Interviewer: The target is a NAC domain-containing protein from Tripterygium wilfordii.

Target sequence: MASMNLPPGYRFNPTAEELLMSYLLPRRNNEAVPGGSRIVRDVVLYGKYDPWTLFGVTDGSRECCFFVFTDLKKLSAKNGRPKPNGRKIRSAGSGVWSSRTVNDVKDGEGNVIGVDRYYVFSTGENKNKKQRRNGHGHWTMHEYCLVDSNGRCIDDLVVCVVACNTQIVIKHSDIGNSKKRIRTDPSSSASSVLEPQPEEVSEEEVDSGMRHRTRKKRGF

Starting minibinder: MSDEDDEILRTRRFRFRSSSGDIYTVELTLRRNEDGREYYTGALYAPDGSELPFRETRPSPSSLREAKQRARSGIRNYDRIAASQERLLN

A model of the two together, with the target as the first chain:
């Protein structure tokens, strides 16, 4: 499963199907998305900024996850030949998003509804010599497009999940003192007190659970 | 998921206020599996009423207190992501 490195507890973690059907599809129709526009924003992913600059990540040892829409019309073929979007170069800042896998995305009934393209960010001439050790972490990205009944992507708008994987960075010992143990060390949990806990303001019972026979055998 | 087939015993709705003042709604559902073990599942709703796609990373909690703490953690996680994305360069 193409899951990011997840912290304990509930977290915002849409599935590929949810990203396509609940986020990308409404966005292409200029309709509201769950939670409003703040959680998945439009960005020029393949532009002049490295991902750490674009997303404002200054600590390369930190795990991070971002959800964005981006438009593939801005991609250009490196050699000037026309190419389908899947083959165009995805340059950003000082590096390139290099393709690793391509998989179909299916809904709960097995229908192909989109394509998942998985990338790893690599910087220029250092890519062959510890390319994942540039001090900014290991960056990966899933790019999702909707497809039509023939399996072809239906337009240039896509939704992406961009992550900074910290496993290599954590072991790189680029981390200072307590950073080697991550300030989010569960034993200390001190970082959780940096933000106030959401305060409960009300409670109500919604529905009784169904008894074994009690869909109320209902008066229709 | 097999837990969606389990018996539903009770659903309660809670409202939480985040540090930004927004109100989130959480529905916590007490379920029982075929072995008789009870546990909670949850659904988180944004202030606009839409269900947010959040997931647990650990076994489902067996107490309401823990279920609420997980919901609070989800609300903070959601707010943190939204705040981070407001700082995007473009």
């Amino acid at each position: 499963m193409a899951s990011m490195n997840l912290p304990p507890g509930y977290r915002f973690n849409p599935t590929a199907e949810e990203l396509l059907m609940s986020y990308l599809l409404p966005r292409r129709n200029n309709e509201a998305v769950p939670g409003g526009s703040r959680i998945v924003r439009d960005v020029v992913l393949y532009g002049k900024y490295d991902p750490w600059t674009l997303f404002g990540v200054t600590d390369g040892s930190r795990e991070c996850c971002f959800f964005v829409f981006t438009d593939l019309k801005k991609l250009s073929a490196k050699n000037g030949r026309p190419k389908p979007n899947g083959r165009k170069i995805r340059s950003a800042g000082s590096g390139v998003w290099s393709s690793r896998t391509v998989n179909d995305v299916k809904d709960g009934e097995g229908n192909v509804i989109g394509v998942d393209r998985y990338y790893v960010f690599s910087t220029g001439e250092n890519k062959n010599k510890k390319q994942r050790r540039n001090g900014h972490g290991h960056w990966t990205m899933h790019e999702y497009c909707l497809v039509d009944s023939n399996g072809r992507c239906i337009d240039d708008l896509v939704v992406c999940v961009v992550a900074c994987n910290t496993q290599i960075v954590i072991k790189h010992s680029d981390i200072g003192n307590s950073k080697k143990r991550i300030r989010t060390d569960p034993s200390s949990s001190a970082s959780s007190v940096l933000e106030p806990q959401p305060e409960e303001v009300s409670e109500e019972e919604v529905d009784s659970g169904m008894r074994h026979r009690t869909r109320k055998k209902r008066g229709f | 998921m097999s837990d969606e087939d389990d018996e539903i015993l009770r659903t309660r709705r809670f409202r939480f206020r985040s540090s930004s003042g927004d109100i989130y709604t959480v529905e916590l559902t007490l379920r029982r599996n075929e072995d008789g073990r009870e546990y909670y599942t949850g659904a988180l709703y944004a202030p606009d009423g839409s269900e947010l796609p959040f997931r647990e990373t650990r076994p489902s909690p067996s107490s309401l207190r823990e279920a609420k703490q997980r919901a609070r953690s989800g609300i903070r996680n959601y707010d943190r992501i939204a705040a981070s994305q407001e700082r995007l360069l473009n």

Designer: Every structure and binding outcome here comes from computation, and none has been measured.

Interviewer: If we introduce T57M and G74M, should we expect the binder to improve?

Designer: No, expect a steep decline. Binder T57, in a loop, grazes target G9 and R11, and helix residue G74 grazes target Y10. With both methionines, no reliable complex is predicted. Their bulk may crowd this segment, though either swap could be responsible.

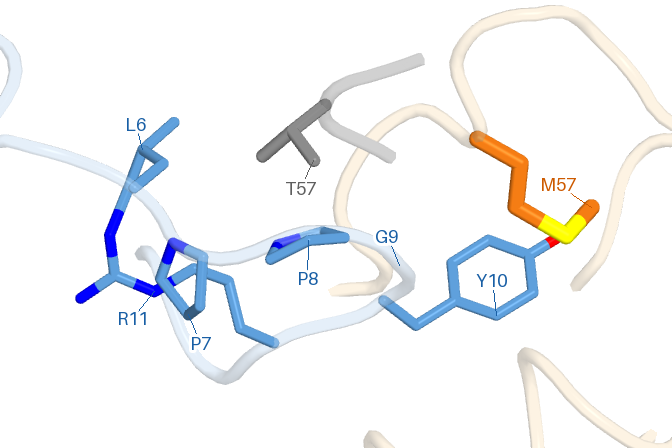
T57M laid onto the earlier pose near target G9, Y10 and R11, with the old side chain gray, the new one orange and target residues blue. The close-ups each come from a single predicted structure, whose polar contacts are dashed; the description keeps to bonds found in a majority of the models.

Interviewer: Is predicted binding lost with F54V and R76L?

Designer: No, it's gained, making this the best design so far. On a binder strand, V54 keeps the phenylalanine's contacts with target Y10 and R11 but gives up F12, which binder L52 now touches. In the helix, L76 still lies against target P198, without arginine's hydrogen bond to the S192 backbone. Valine suits strands and leucine suits a proline surface, but their contributions can't be separated.

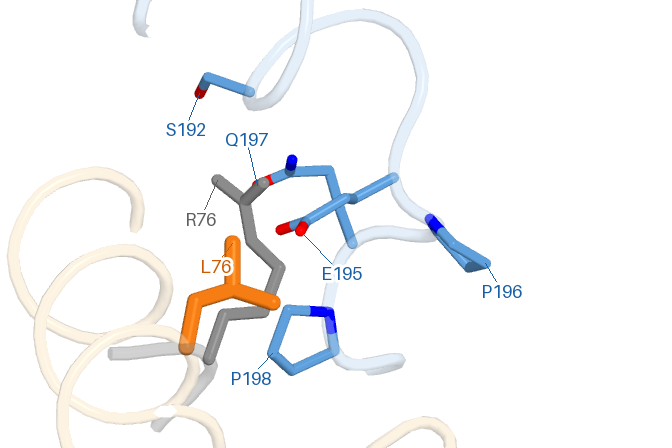
R76L near target S192 and P198.

Interviewer: Would skipping N77V mean missing a better binder?

Designer: No, predicted binding falls sharply. From the binder's helix, N77 rests against target R11 and hydrogen-bonds to the F12 backbone. Valine makes no lasting contact. It can't form that side-chain bond and fits helices poorly, and either could explain the loss.

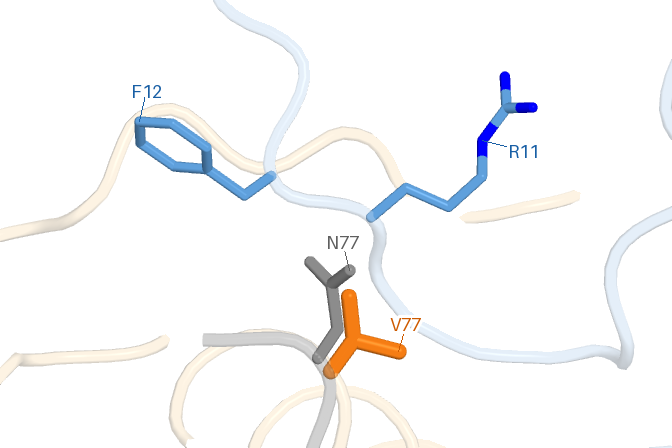
N77V beside target R11 and F12.

Interviewer: How do R10V and R17I look for binding?

Designer: Poor; modelled binding deteriorates. Both sit on the binder's first strand. R10 only brushes target E205, and valine loses that. R17 pairs backbones with target E199 and leans on V201, whereas isoleucine merely skims P198. Lost pairing may be the cost, along with less positive charge beside an acidic strand.

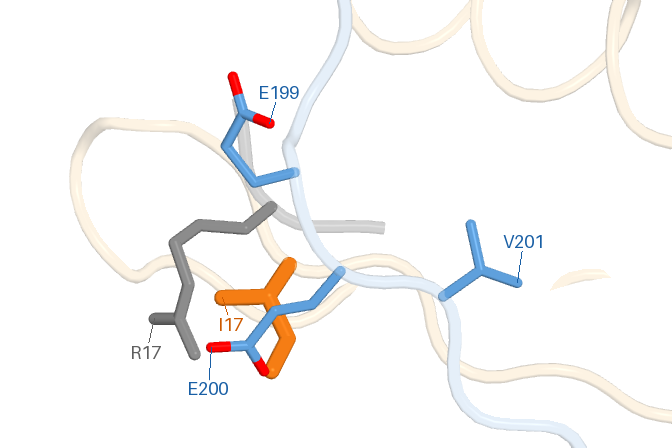
R17I near target E199, E200 and V201.

Interviewer: Is R58K an upgrade over the best design so far?

Designer: No, it's predicted to be a sideways move. Binder loop residue R58 hydrogen-bonds to the target's M4 backbone and touches P8. Lysine keeps the charge but neither contact, suggesting those contacts are dispensable. We stay with arginine.

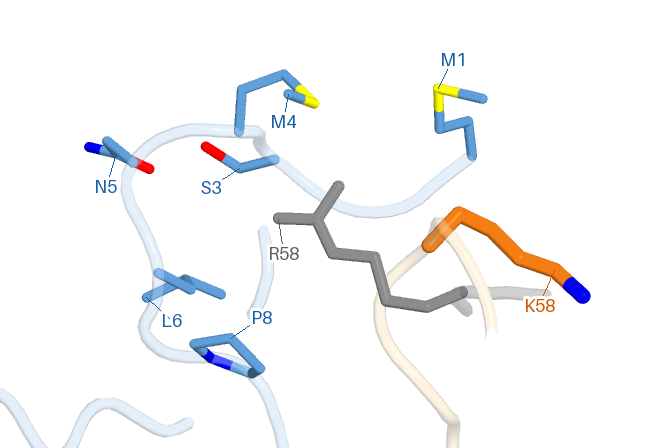
R58K near target M4 and P8.

Interviewer: Should we expect an improvement from E51A?

Designer: No, expect no meaningful change. This binder loop position hardly reaches target P34 as either glutamate or alanine, so its charge appears to matter little. The swap isn't kept.

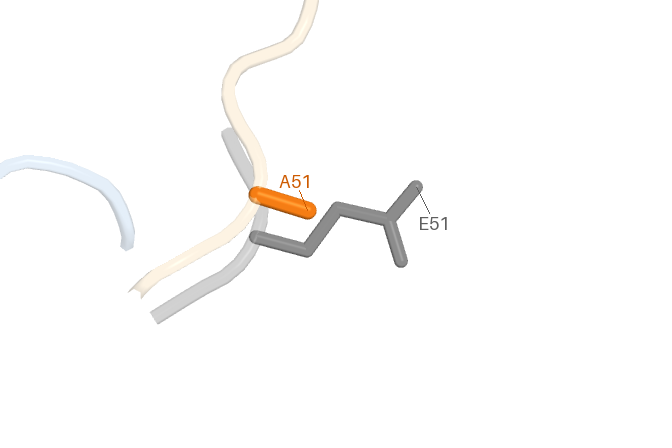
E51A, with no target residue close enough to be drawn.

Interviewer: Do P59G and L88A cost us binding?

Designer: No, the prediction improves, and both enter the best design so far. Binder loop position 59 has no stable target contact before or after. Near the binder's end, L88 touches target R41, V43 and F55, while alanine retains just F55. Meanwhile, binder T57 gains hydrogen bonds to the target's G9 backbone. Glycine may let that loop settle, but those bonds also appear in variants that don't improve, so the cause is uncertain.

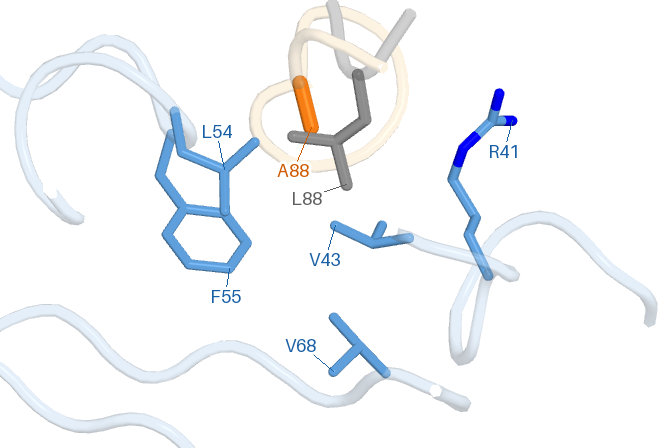
L88A near target R41, V43 and F55.

Interviewer: If I leave out R10S with S18Q, do I miss a better binder?

Designer: No, it's predicted to bind about the same, so neither carries forward. On the binder's first strand, position 10 still brushes target E205 and position 18 still brushes P198. Arginine seems unnecessary at 10, which points tentatively to R17I in the earlier decline.

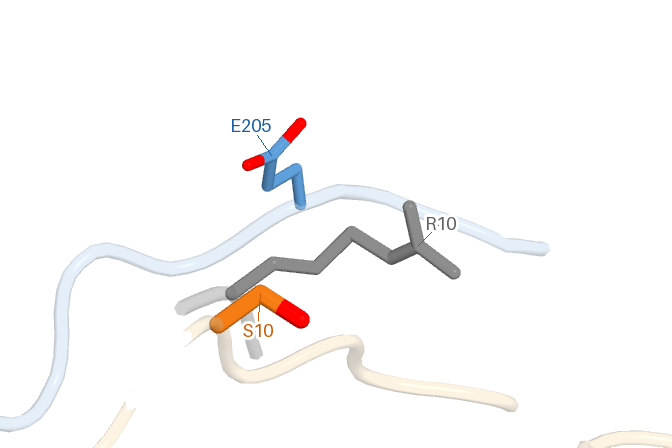
R10S beside target E205.

Interviewer: What's the outlook for L76A with L89F?

Designer: Very poor; computed binding drops heavily. In the binder's helix, L76 now skims target E195 through P198, and alanine sits against P198. Near the binder's end, L89 nestles against target Y49 and T53 and forms a backbone hydrogen bond with L54. Phenylalanine touches L54 but loses the rest. I suspect the rigid ring fits badly, though L76A may contribute.

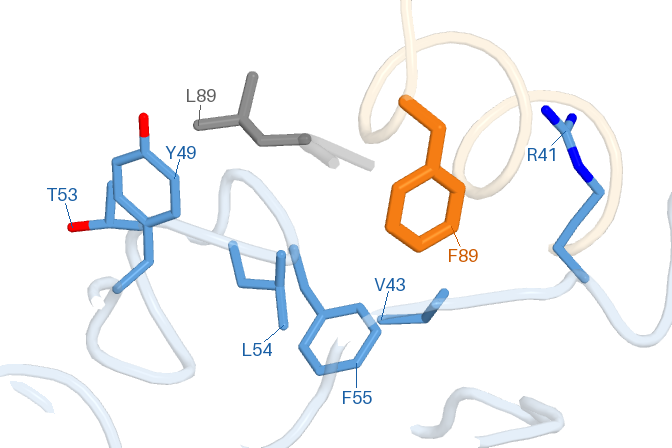
L89F among target Y49, T53 and L54.

Interviewer: Is the variant with R13Q and V54N an upgrade?

Designer: No, it's a predicted downgrade. On the binder's first strand, Q13 preserves backbone pairing with target E204 and contact with V206, but loses arginine's salt bridge to E204. Polar N54 only grazes target Y10 and R11, where valine sat snugly. Either loss could account for it.

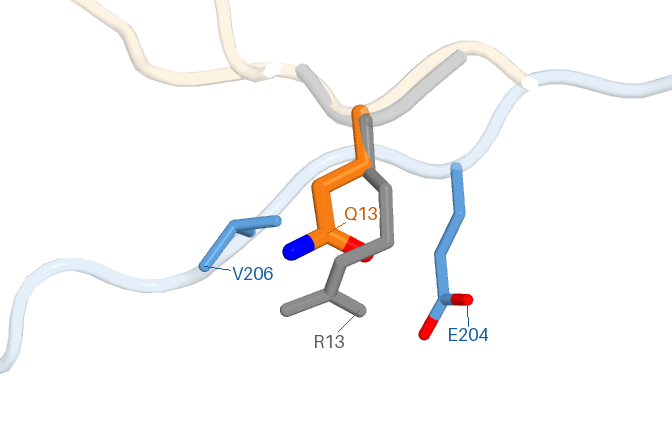
R13Q beside target E204 and V206.

Interviewer: If we introduce E7H and D48T, should binding improve?

Designer: No, expect a decline. Binder strand residue E7 lightly touches target R211, and loop residue D48 lightly touches G35 and G36. Neither replacement holds a contact, and binder R58 leaves target P8. Such small changes don't readily explain the result.

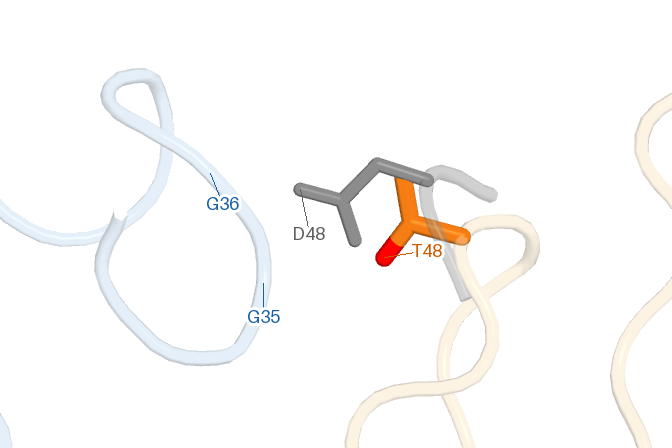
D48T near target G35 and G36.

Interviewer: Is binding lost with R70Y?

Designer: No, the model shows a gain, and this becomes the best design so far. At this binder helix position, both residues lie against target P8, G9 and Y10 and form a backbone hydrogen bond with Y10. Binder G42 and G74 now also bond to Y10. A flat aromatic ring plausibly suits this uncharged patch better than flexible, charged arginine.

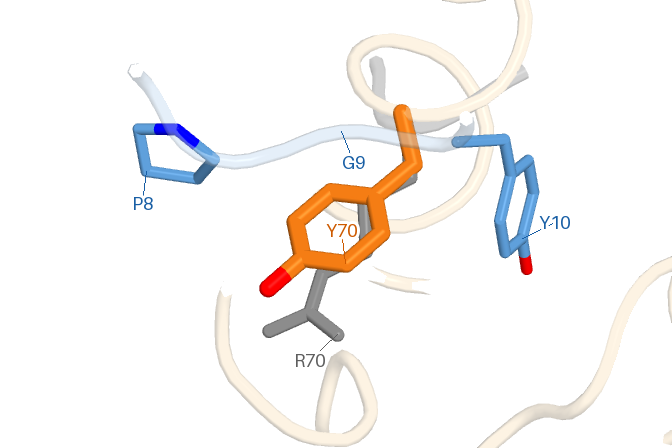
R70Y against target P8, G9 and Y10.

Interviewer: Would passing over R15E with I81E mean missing a better binder?

Designer: No, the prediction is far worse, with no dependable binding pose. Binder R15 pairs backbones with target V201 and S202, amid glutamates that could repel another acid. Helix residue I81 contacts target F12, I39 and F67, a greasy patch where burying charge should be costly. Either could be enough.

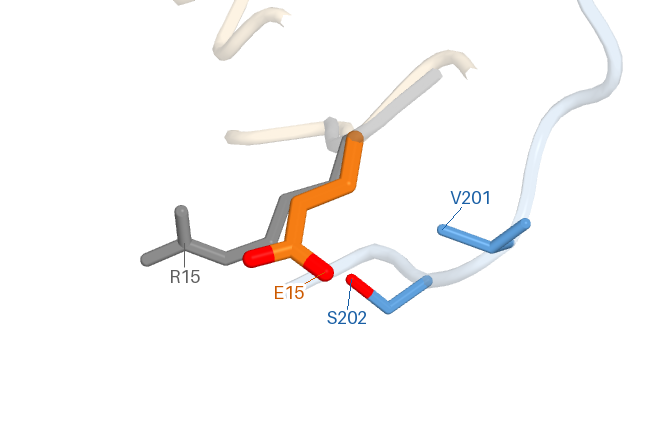
R15E laid onto the earlier pose beside target V201 and S202.

Interviewer: How do F14Y and G74K look?

Designer: Very poor; no convincing complex is predicted. Binder strand residue F14 rests on target E200 and E203, while G74 makes a backbone hydrogen bond with target Y10. Tyrosine adds only a hydroxyl, but lysine adds a whole charged side chain. Both variants that enlarge G74 lose the pose, suggesting tight space, though neither isolates that swap.

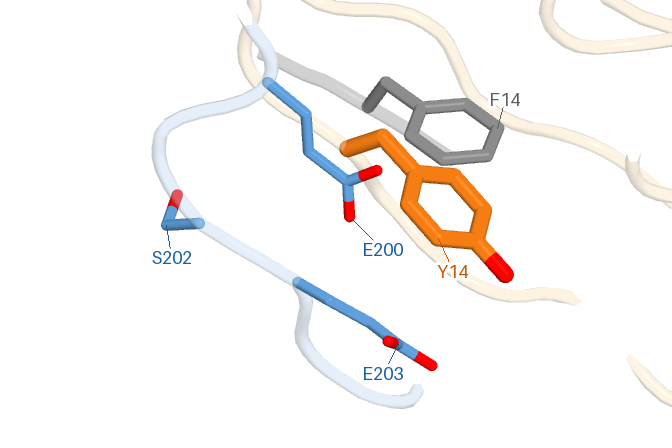
F14Y near target E200, S202 and E203.

Interviewer: Are R17F and A71S an upgrade over the best design so far?

Designer: No, a sideways move in the predictions, so we keep neither. Binder F17 gives up arginine's contact with target V201 but preserves backbone pairing with E199, which the isoleucine variant lost. That pairing may matter more than charge here. In the helix, S71 grazes target Y10 just as alanine does.

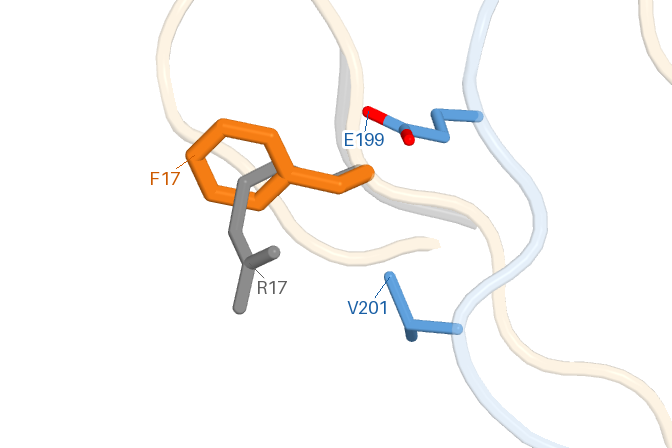
R17F beside target E199 and V201.

Interviewer: Should we expect E56D and Y78T to improve things?

Designer: No, expect little difference. On its binder strand, the shorter D56 still meets target Y10. In the helix, T78 keeps target I39 but loses tyrosine's contact and hydrogen bond with G35. Binder Y24 gains a hydrogen bond to target R38 as E86 loses its salt bridge there, so the changes may offset. Neither swap stays.

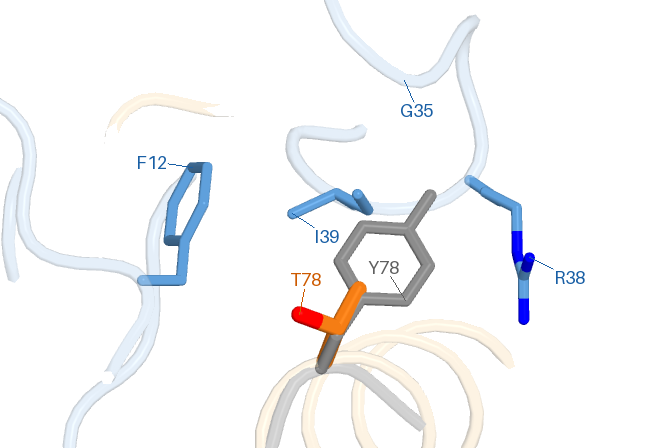
Y78T near target F12, G35, R38 and I39.

Interviewer: Does binding suffer with I81L and A82V?

Designer: No, it's predicted to strengthen, giving a new best design so far. Both are in the binder's helix. L81 keeps target F12 but releases I39 and F67, while V82 touches target R38 as alanine did. Binder Y78 gains contact with target F12 and S73 bonds to the P8 backbone, though N77 loses its bond to F12. Better nonpolar fit is plausible, but neither swap can be credited alone.

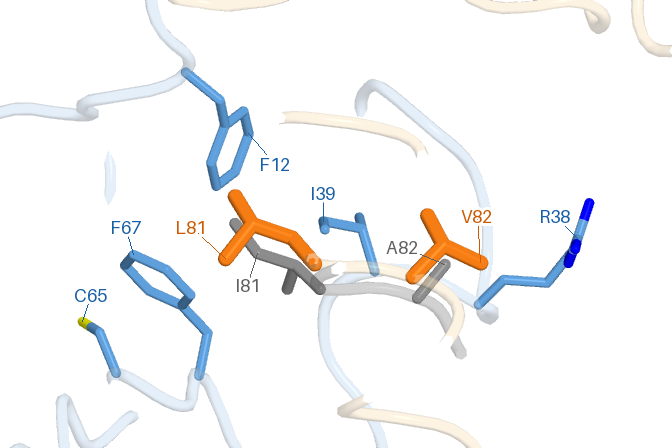
I81L and A82V near target F12, R38, I39 and F67.

Interviewer: Would dropping R15M with P53V mean missing a better binder?

Designer: No, predicted binding declines. Binder M15 retains strand pairing with target V201 and S202 but lacks positive charge. Loop residue P53 fits against target F12, P14 and Y23, with a backbone hydrogen bond to N13. Valine keeps Y23 and shifts toward E18 and P34, losing the others. Proline's ring may hold the loop in place, though the lost charge could also matter.

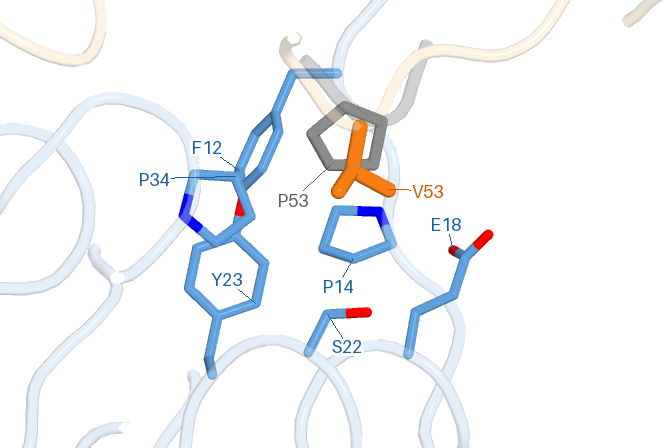
P53V among target F12, P14, E18, Y23 and P34.

Interviewer: Which design comes out best overall?

Designer: The one carrying F54V, P59G, R70Y, R76L, I81L, A82V and L88A. It's predicted to bind far better than the start, with a confidently modelled interface.

Final sequence: MSDEDDEILRTRRFRFRSSSGDIYTVELTLRRNEDGREYYTGALYAPDGSELPVRETRGSPSSLREAKQYARSGILNYDRLVASQERALN

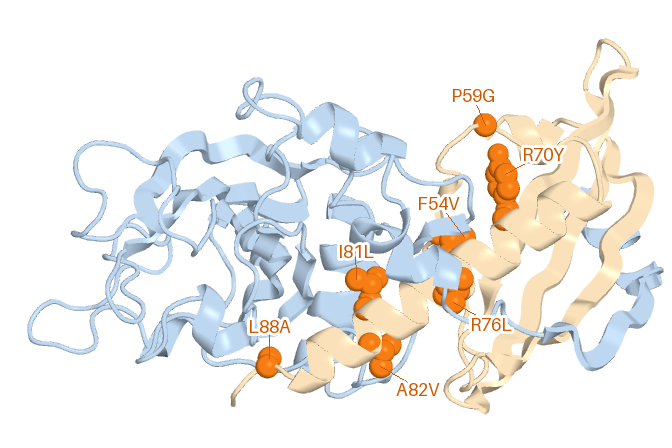
The final complex, with the target pale blue, the binder pale orange and side chains that differ from the start as orange spheres.

Interviewer: What does this target want from a binder?

Designer: The predictions favor a strand, binder positions 11 to 17, pairing with the target's acidic E199 to V206. Arginines suit positions 12 and 13, which form salt bridges, and probably 15, while 17 seems mainly to need its backbone pairing.

Along target P8 to P14, they favor close, largely nonpolar packing from binder P53, V54, Y70 and L81, with polar N77 against target R11 and binder R55 bridging to target E18. Binder L76 and V82 add nonpolar contact along the helix, and L89 fits against target Y49, T53 and L54, with alanine sufficient at binder 88.

The clearest swap to avoid is N77V. Paired swaps also argue, less directly, against enlarging binder G74, putting acids at 15 or 81, making 54 polar, replacing P53 or placing a ring at 89.